# Pairing a strand and packing a helix on a molybdenum transporter

The surface covered here has two parts. One is the exposed edge of a β-strand, where a binder can add a strand of its own. The other is a greasy patch formed by nearby helices and the chain's last few residues. Charged side chains, both acidic and basic, are scattered around them.

The target is a molybdenum transporter from Flavobacteriales, and the sequence used may be just one domain of it. The binder is a 76-residue minibinder. Structures and outcomes alike were computed, not measured: each mutant was modelled and judged on its predicted interface, so whether any of these proteins really binds is unknown.

Target sequence: MNYKIKSRIWIEGTNGTYLAEGRITLLKEIMITGSISSAAKKMKMSYKKAWEIIDGMNKEAKNPVVIRVSGGKGGGGTQVTDEGIKMIKLFESLNKKCQQYLDKELKKVVF

Starting binder sequence: MSKLIKKLIKLNKKLLKAAIDFLKTKNGDESPEEEPEDDIEVKVVESEDGGISVTSKSNFKKKHKIHQHLYLIPKN

Predicted complex (target, then binder):
């Protein structure tokens, strides 16, 4: 009686998925590269899909999570805002707490 | 096997509630929003390979929903 359990949590907004592991990863790659195009390439998704994800998050959030900044050199023209960083931290903390809770509850259950 | 599924449903609901409680505290000291217990929807799917998928969702605030998915995979 051996089982492997996978757990996933995500938040749906009015226009589809809002916060999920993949979307948080996209934000983090944008922070690293300064570019939606470069982040999309690293995640093996199209630029159009990455842009649509970001546009949807911006429309759902109280404030934009990603903005364009002027200038070509100083950060590739794209920046994750303080709102975006807050959402990354929130989701990662949520995910971690849920995993910890799952691990604790699994010790109580015999399969 | 219905005992296993019942255990998974209970676990899934506990996880969803824990997530909701966490989010309430992180939205800034806020008022104890009611927890609408009747909003939890649960879906169970059994796969031909013996896997069991349990997904629950509940409203959070007026426009957001939280989803919790557990997928149990038998090892051979």
């Amino acid at each position: 009686m051996n089982y492997k359990i996978k757990s996933r949590i995500w938040i749906e907004g009015t226009n589809g998925t809002y916060l999920a592991e993949g979307r948080i990863t996209l934000l983090k790659e944008i922070m690293i590269t300064g570019s939606i195009s470069s982040a999309a390439k690293k995640m093996k998704m199209s630029y159009k899909k990455a842009w649509e994800i970001i546009d949807g998050m911006n429309k759902e959030a109280k404030n934009p999570v990603v903005i364009r900044v002027s200038g070509g050199k100083g950060g590739g023209g794209t920046q994750v805002t303080d709102e975006g960083i807050k959402m990354i931290k929130l989701f990662e903390s949520l995910n971690k707490k849920c995993q910890q809770y799952l691990d604790k509850e699994l010790k109580k259950v015999v399969f | 096997m219905s005992k296993l599924i019942k255990k998974l449903i209970k676990l899934n609901k506990k996880l969803l509630k824990a997530a909701i409680d966490f989010l309430k505290t992180k939205n800034g000291d806020e008022s104890p929003e009611e927890e609408p217990e009747d909003d939890i929807e649960v879906k169970v799917v059994e796969s031909e390979d013996g896997g069991i998928s349990v997904t629950s969702k509940s409203n959070f605030k007026k426009k957001h929903k939280i989803h919790q998915h557990l997928y149990l995979i038998p090892k051979n």

On the target, the strand edge runs from Tyr3 to Glu12. The greasy patch includes Leu90, Leu94, Tyr101 and Leu102 on the helices, plus Phe111 at the chain's end. The binder meets the patch with its first helix, through residues from Leu4 to Lys26. Its third strand, from His64 to Pro74, lies along the target's strand edge, with alternate residues making backbone hydrogen bonds.

Mutations were tried one at a time. Each mutant was compared with the baseline, meaning the best design so far, and replaced it only if it was predicted to be better. The first baseline is the starting binder.

## L23A

The predicted binding call for L23A against the target was a loss. Leu23 sits near the end of the binder's first helix, where it packed against the target's Leu90 and Leu94. In the mutant the whole pose shifted, and Ala23 ended up against Phe111 instead. Leu4 also lost its contacts with Tyr3 and Phe111. Alanine is probably too small to fill the space leucine occupied, though the shifted pose makes the loss hard to pin on one contact. The baseline stayed as it was.

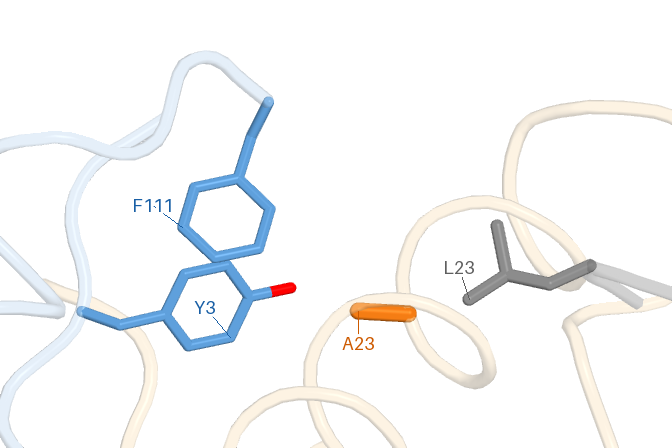
L23A, with the old side chain in gray, the new one in orange, and the target's Tyr3 and Phe111 in blue; the old binder is laid onto the new pose. Only one of the repeated predictions is pictured each time, with dashes for its possible hydrogen bonds; a bond that most other predictions lack is treated as absent in the text.

## K65R

Relative to the baseline, K65R was predicted to bind much worse. Lys65 is on the binder's third strand, opposite the target's Glu12. Its backbone hydrogen bonded with that residue's backbone, and its side chain packed there too. Arginine kept the backbone bond but lost the packing. Lys7, Lys26 and His64 each lost a contact elsewhere. Arginine has the same positive charge as lysine, so charge alone can't explain the drop, and the contacts don't fully account for its size. The mutation was not kept.

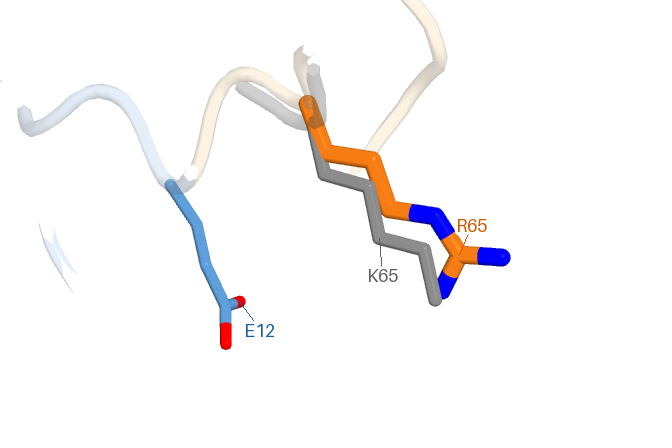
K65R beside the target's Glu12.

## L15F

In our computational screen, L15F was predicted to weaken binding by a large margin. Leu15 lies mid-helix on the binder and packed against the target's Tyr101 and Leu102. Phe15 had no lasting contact with the target at all. Nearby, Lys14 lost its salt bridge with Glu105, and Ala18 lost its contact with Tyr101. Phenylalanine is just as greasy as leucine, so the likelier problem is its larger, flat ring, which may not fit this space. The starting binder remained the baseline.

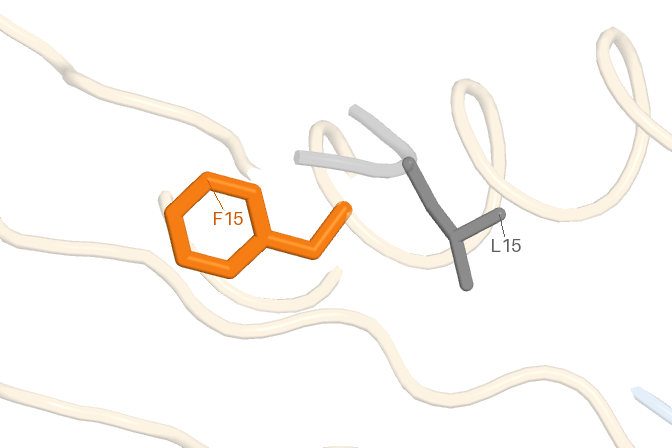
L15F, with the old binder laid onto the new pose; no target residue is close enough to be drawn.

## H67V

With the baseline as reference, the predicted affinity of the binder following H67V increased. Residue 67 is in the middle of the binder's third strand, paired backbone to backbone with the target's Trp10. His67 also packed on Trp10 and Glu12 and hydrogen bonded to Glu12. Valine kept the pairing and the packing but gave up the hydrogen bond to Glu12. Meanwhile, the binder's Lys57 formed a new salt bridge with Glu12. A plausible reading is that a greasy side chain suits the broad face of tryptophan better than a polar one. H67V was carried forward into the new baseline.

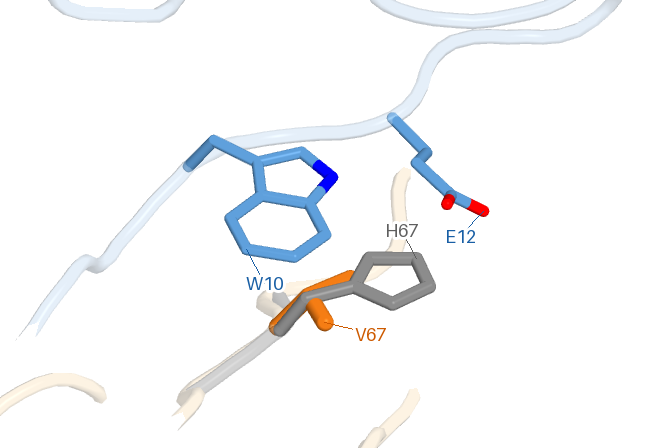
H67V beside the target's Trp10 and Glu12.

## I73H

The predicted binding call for I73H was no change. Ile73 is near the end of the binder's third strand, where its backbone paired with the target's Lys4 and its side chain packed on Lys6. Histidine kept both contacts and added packing on Lys4. That extra contact brought no predicted benefit, perhaps because histidine is more polar than isoleucine and gives up some greasy surface. The baseline still carried only H67V.

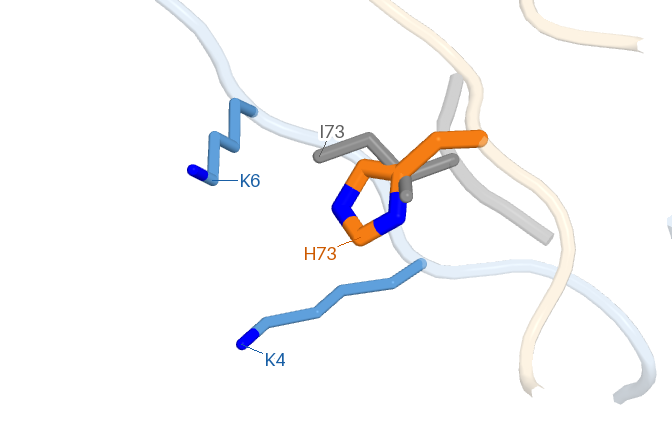
I73H beside the target's Lys4 and Lys6.

## A18I

Relative to the baseline, A18I was predicted to bind about the same. Ala18 sits on the binder's first helix, against the target's Tyr101. The larger isoleucine kept that contact and reached Lys97 as well, while Leu15 and Phe22 picked up contacts with Cys98 and Leu90. Against these gains, Lys14 lost its salt bridge with Glu105. The added greasy contact and the lost charge pair may have roughly cancelled out. The mutation was not carried forward.

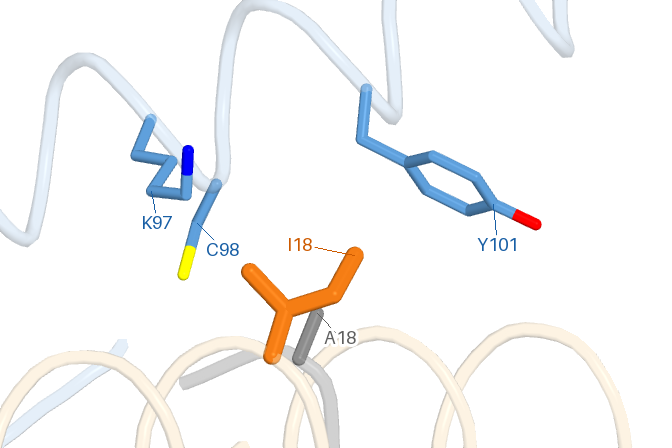
A18I beside the target's Lys97, Cys98 and Tyr101.

## Y71E

In our computational screen, Y71E was predicted to strengthen binding. Residue 71 is on the binder's third strand, its backbone paired with that of the target's Lys6. The pairing was the same before and after, and neither side chain made a listed contact of its own. The one new contact was elsewhere, between the binder's Ile66 and the target's Ile11. Glutamate's negative charge may be favorable near the positive Lys6, but no salt bridge was modelled, so this remains a guess. Y71E joined H67V, making H67V/Y71E the baseline.

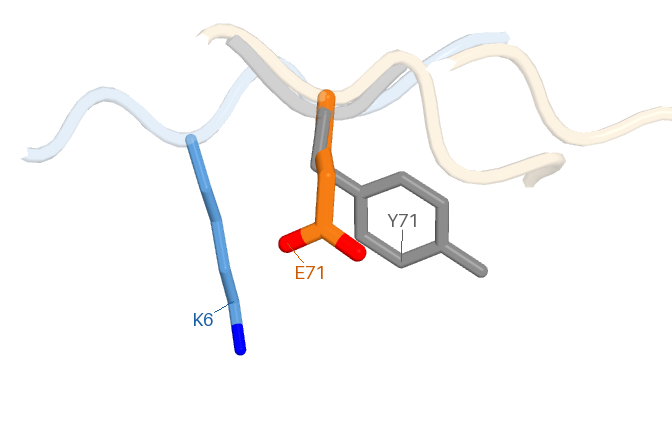
Y71E beside the target's Lys6.

## K65T

With H67V/Y71E as reference, the predicted affinity following K65T was maintained. By this stage the side chain of Lys65 no longer packed on the target's Glu12, leaving only the backbone hydrogen bond. Threonine kept that bond, and no other contact changed. A positive charge therefore doesn't seem essential here, even though an acidic residue lies opposite. The baseline kept its lysine.

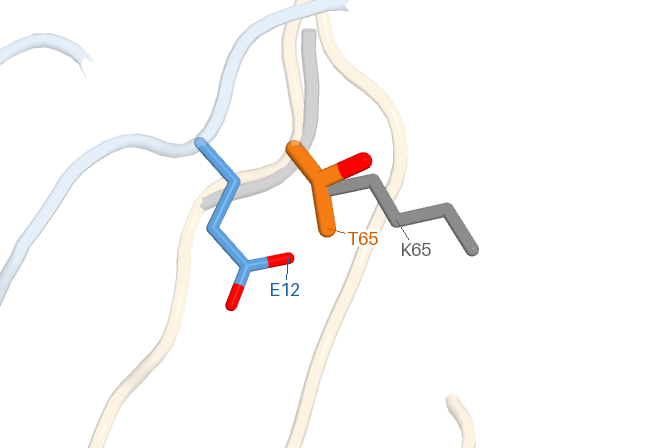
K65T beside the target's Glu12.

## H64R

The predicted binding call for H64R was again no change. His64 begins the binder's third strand. It packed on the target's Ile11, Tyr18 and Glu60 and hydrogen bonded to Glu60. Arginine formed a salt bridge with Glu60 and a hydrogen bond to its backbone, but no longer packed on Ile11. Ile66 lost its contact with Ile11 too, although the binder's Phe60 gained one. The stronger charge pairing was probably offset by the weaker greasy contact. The baseline was unchanged.

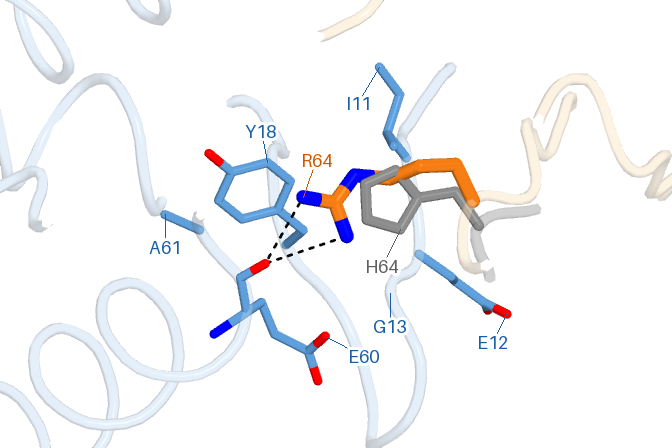
H64R beside the target's Ile11, Glu12, Gly13, Tyr18, Glu60 and Ala61.

## A18E

Relative to the baseline, A18E was predicted to bind about the same. Glutamate, like alanine before it, packed on the target's Tyr101. It formed no salt bridge with Lys97, although that lysine is close by. The contact between Ile66 and Ile11 disappeared, apparently at little cost. Small, greasy and acidic side chains were all predicted to do about equally well at this position, which suggests that it is not tightly enclosed. Alanine stayed in the baseline.

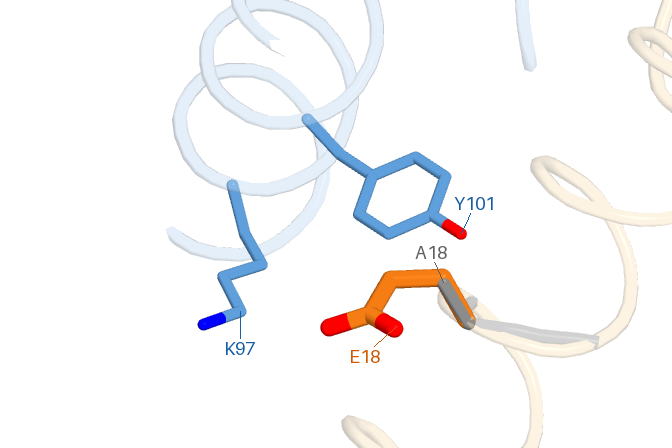
A18E beside the target's Lys97 and Tyr101.

## L4A

In our computational screen, L4A was predicted to weaken binding. Leu4 is near the start of the binder's first helix, where it packed on the target's Tyr3 and Phe111. Alanine lost Tyr3 and kept only a marginal contact with Phe111. Lys7 gained a contact with Val109, which did not make up for it. The simplest explanation is lost greasy surface: alanine is too short to cover two aromatic rings. The baseline kept Leu4.

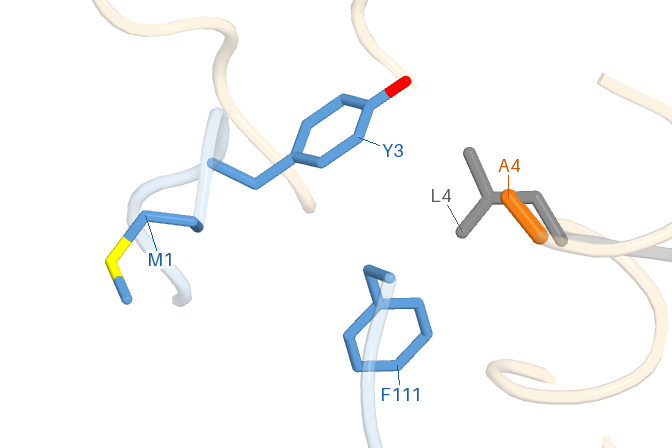
L4A beside the target's Met1, Tyr3 and Phe111.

## V67S

With the baseline as reference, the predicted affinity following V67S decreased. This mutation altered the valine introduced by H67V. Serine kept the backbone pairing with the target's Trp10 and some packing on it. It also hydrogen bonded to Glu12, but no longer packed there. The original histidine had a hydrogen bond to Glu12 as well, and it too ranked below valine. At this position, greasy contact seems to be worth more than that bond. Val67 stayed.

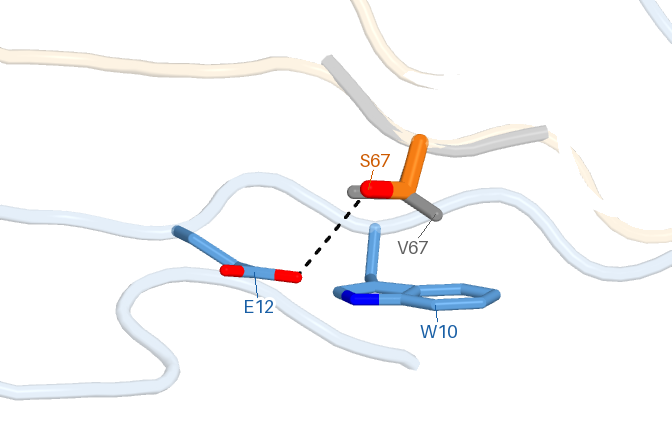
V67S beside the target's Trp10 and Glu12.

## I73F

The predicted binding call for I73F was a loss. Phenylalanine kept the backbone pairing with the target's Lys4 and the packing on Lys6, just as isoleucine had. The only listed loss was the contact between Ile66 and Ile11, which had also vanished in mutants predicted to be neutral. The contacts therefore don't explain the result. Nor can the ring alone be blamed, since histidine was tolerated here in the earlier baseline. Ile73 was kept.

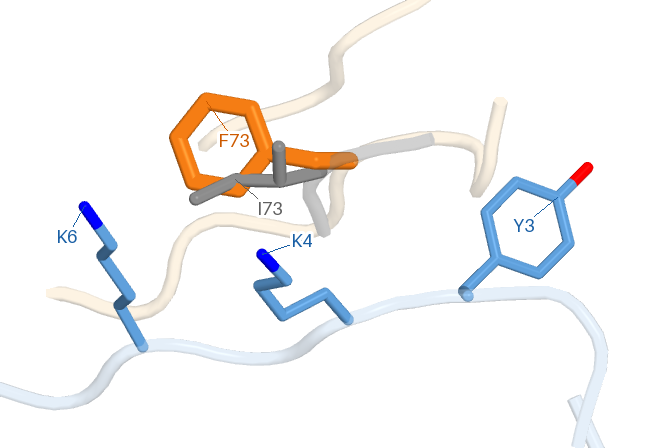
I73F beside the target's Tyr3, Lys4 and Lys6.

## K7L

Relative to the baseline, K7L was predicted to bind worse. Lys7, on the binder's first helix, faces the end of the target chain. Its side chain hydrogen bonded to the backbone of Val110 and packed on Phe111. Leucine can't form that hydrogen bond, and it packed on Val109 instead. Leu8 also lost its contact with Phe111. Even beside greasy residues, a polar group appears useful where the target's backbone offers it a partner. The baseline kept its lysine.

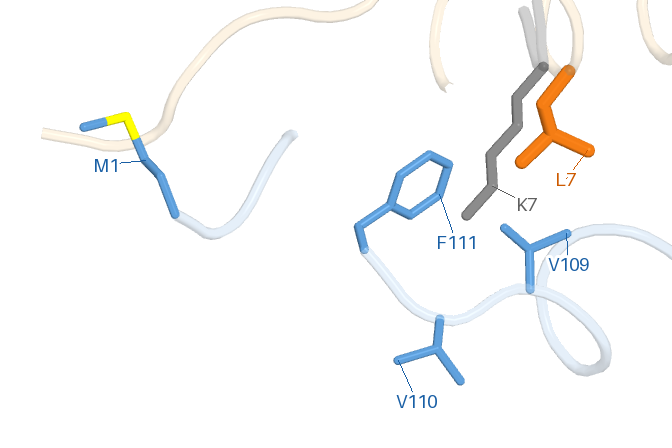
K7L beside the target's Met1, Val109, Val110 and Phe111.

## L23K

In our computational screen, L23K was predicted to weaken binding severely. Leu23 was again packed between the target's Leu90 and Leu94 in the baseline. Lysine lost Leu94 and kept only a faint contact with Leu90, and Phe22 lost its contact with Ser93. A charged side chain gains little from greasy neighbors, which is probably why the substitution was so costly. The baseline did not change.

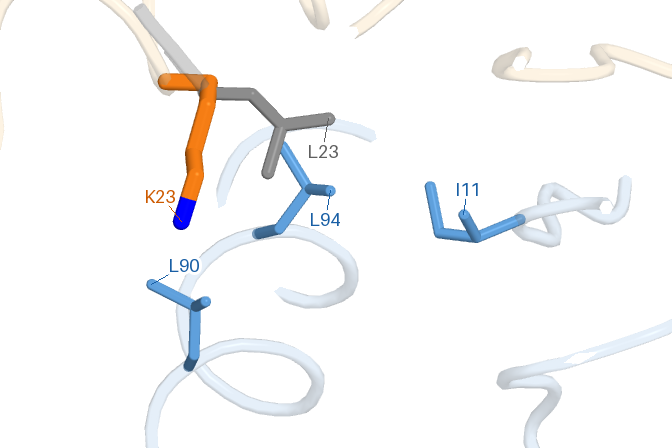
L23K beside the target's Ile11, Leu90 and Leu94.

## K65H

With the baseline as reference, the predicted affinity following K65H decreased. Histidine kept the backbone hydrogen bond with the target's Glu12, just as arginine and threonine had. Next to it, however, His64 lost both its packing on Glu60 and its hydrogen bond to it. That disturbance may have contributed, but the contacts of residue 65 itself give no reason for the drop. Lys65 stayed in place.

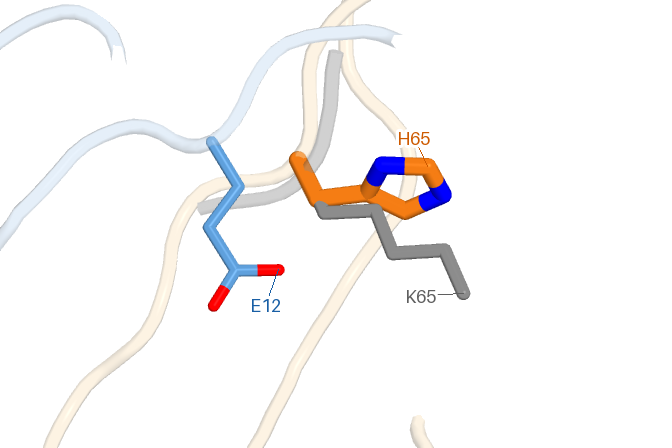
K65H beside the target's Glu12.

## L23Y

The predicted binding call for L23Y was a loss. Tyrosine kept the contact with the target's Leu90 and reached Ile11, but lost Leu94. Ile66 also gave up its contact with Ile11. Tyrosine is large but has a polar end, so it probably matches this greasy pocket less well than leucine. The baseline kept Leu23.

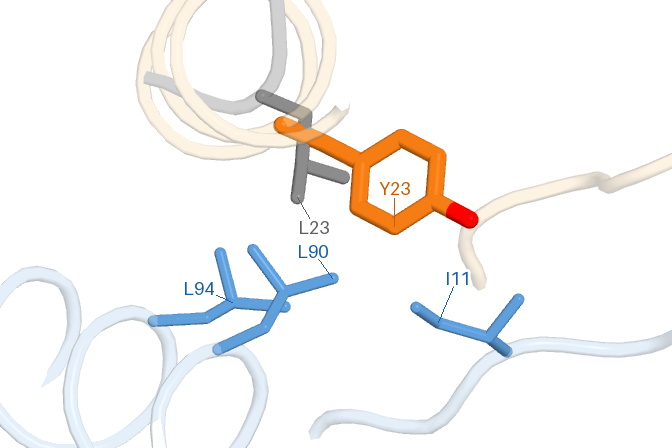
L23Y beside the target's Ile11, Leu90 and Leu94.

## L70A

Relative to the baseline, L70A was predicted to bind far worse. Leu70 is on the binder's third strand and packed on the target's Ser7 and Leu102, linking the strand edge to the helical patch. Alanine made only marginal contacts with Lys6 and Ser7 and lost Leu102 entirely. Leu8 lost Phe111 as well. The most likely cause is the greasy volume lost between the two surfaces. The mutation was rejected.

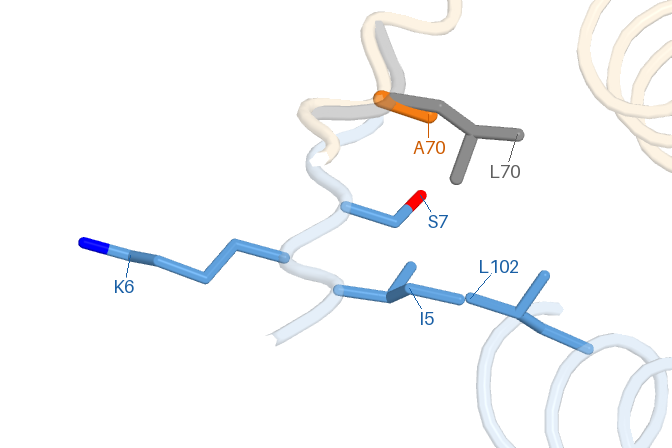
L70A beside the target's Ile5, Lys6, Ser7 and Leu102.

## L72Q

In our computational screen, L72Q was predicted to weaken binding by a large margin. Leu72, also on the third strand, packed on the target's Tyr3, Ile5 and Phe111. Glutamine still touched Tyr3 and Ile5 but lost Phe111, and Leu4 lost Tyr3. Glutamine is similar in size to leucine, so its polarity is the likelier problem among these greasy and aromatic neighbors. The baseline remained H67V/Y71E.

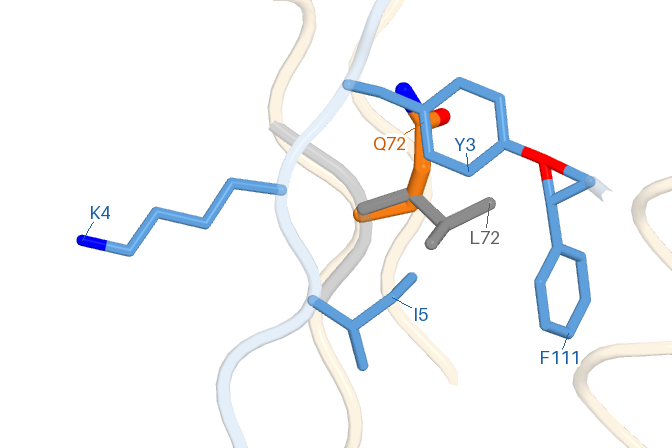
L72Q beside the target's Tyr3, Lys4, Ile5 and Phe111.

## The best design

The best design overall was H67V/Y71E, predicted to bind far better than the starting binder. Each mutation was also predicted to help when it was added.

Final binder sequence: MSKLIKKLIKLNKKLLKAAIDFLKTKNGDESPEEEPEDDIEVKVVESEDGGISVTSKSNFKKKHKIVQHLELIPKN

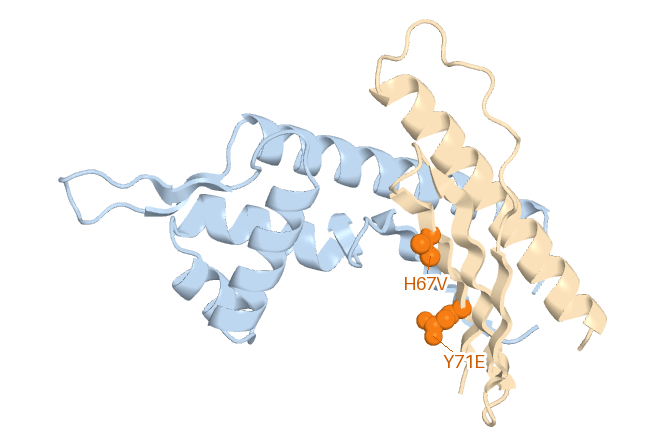
The whole final complex, with the target in pale blue, the binder in pale orange, and the side chains that differ from the start as orange spheres.

## What this target wants from a binder

The predictions favor a binder that does two jobs at once: pairing a strand with the target's exposed edge and packing leucines into the patch beside it.

On the helix, they favor leucine at positions 4, 15 and 23. Alanine was predicted to be worse at 4 and 23, phenylalanine much worse at 15, and neither lysine nor tyrosine could replace Leu23. Lys7 is the useful exception, since its side chain can hydrogen bond to the target's backbone near the chain's end. Position 18 tolerated very different side chains, which makes it a reasonable place to adjust other properties.

On the strand, the predictions favor leucine at 70 and 72, where it meets Leu102 and Phe111, and valine at 67, beside Trp10. Glutamate did better than tyrosine at 71, possibly because of the nearby Lys6. At 64, histidine and arginine came out about equal, both making use of Glu60. At 73, isoleucine and histidine were level, while phenylalanine was worse for no clear reason.

What to avoid is shrinking or adding polarity to the greasy contacts, or assuming that a larger ring will fit. Position 65 calls for caution: threonine matched lysine, while histidine was worse and arginine, tested in the starting binder, much worse. All four kept the same backbone bond, a reminder that intact strand pairing doesn't guarantee a good prediction.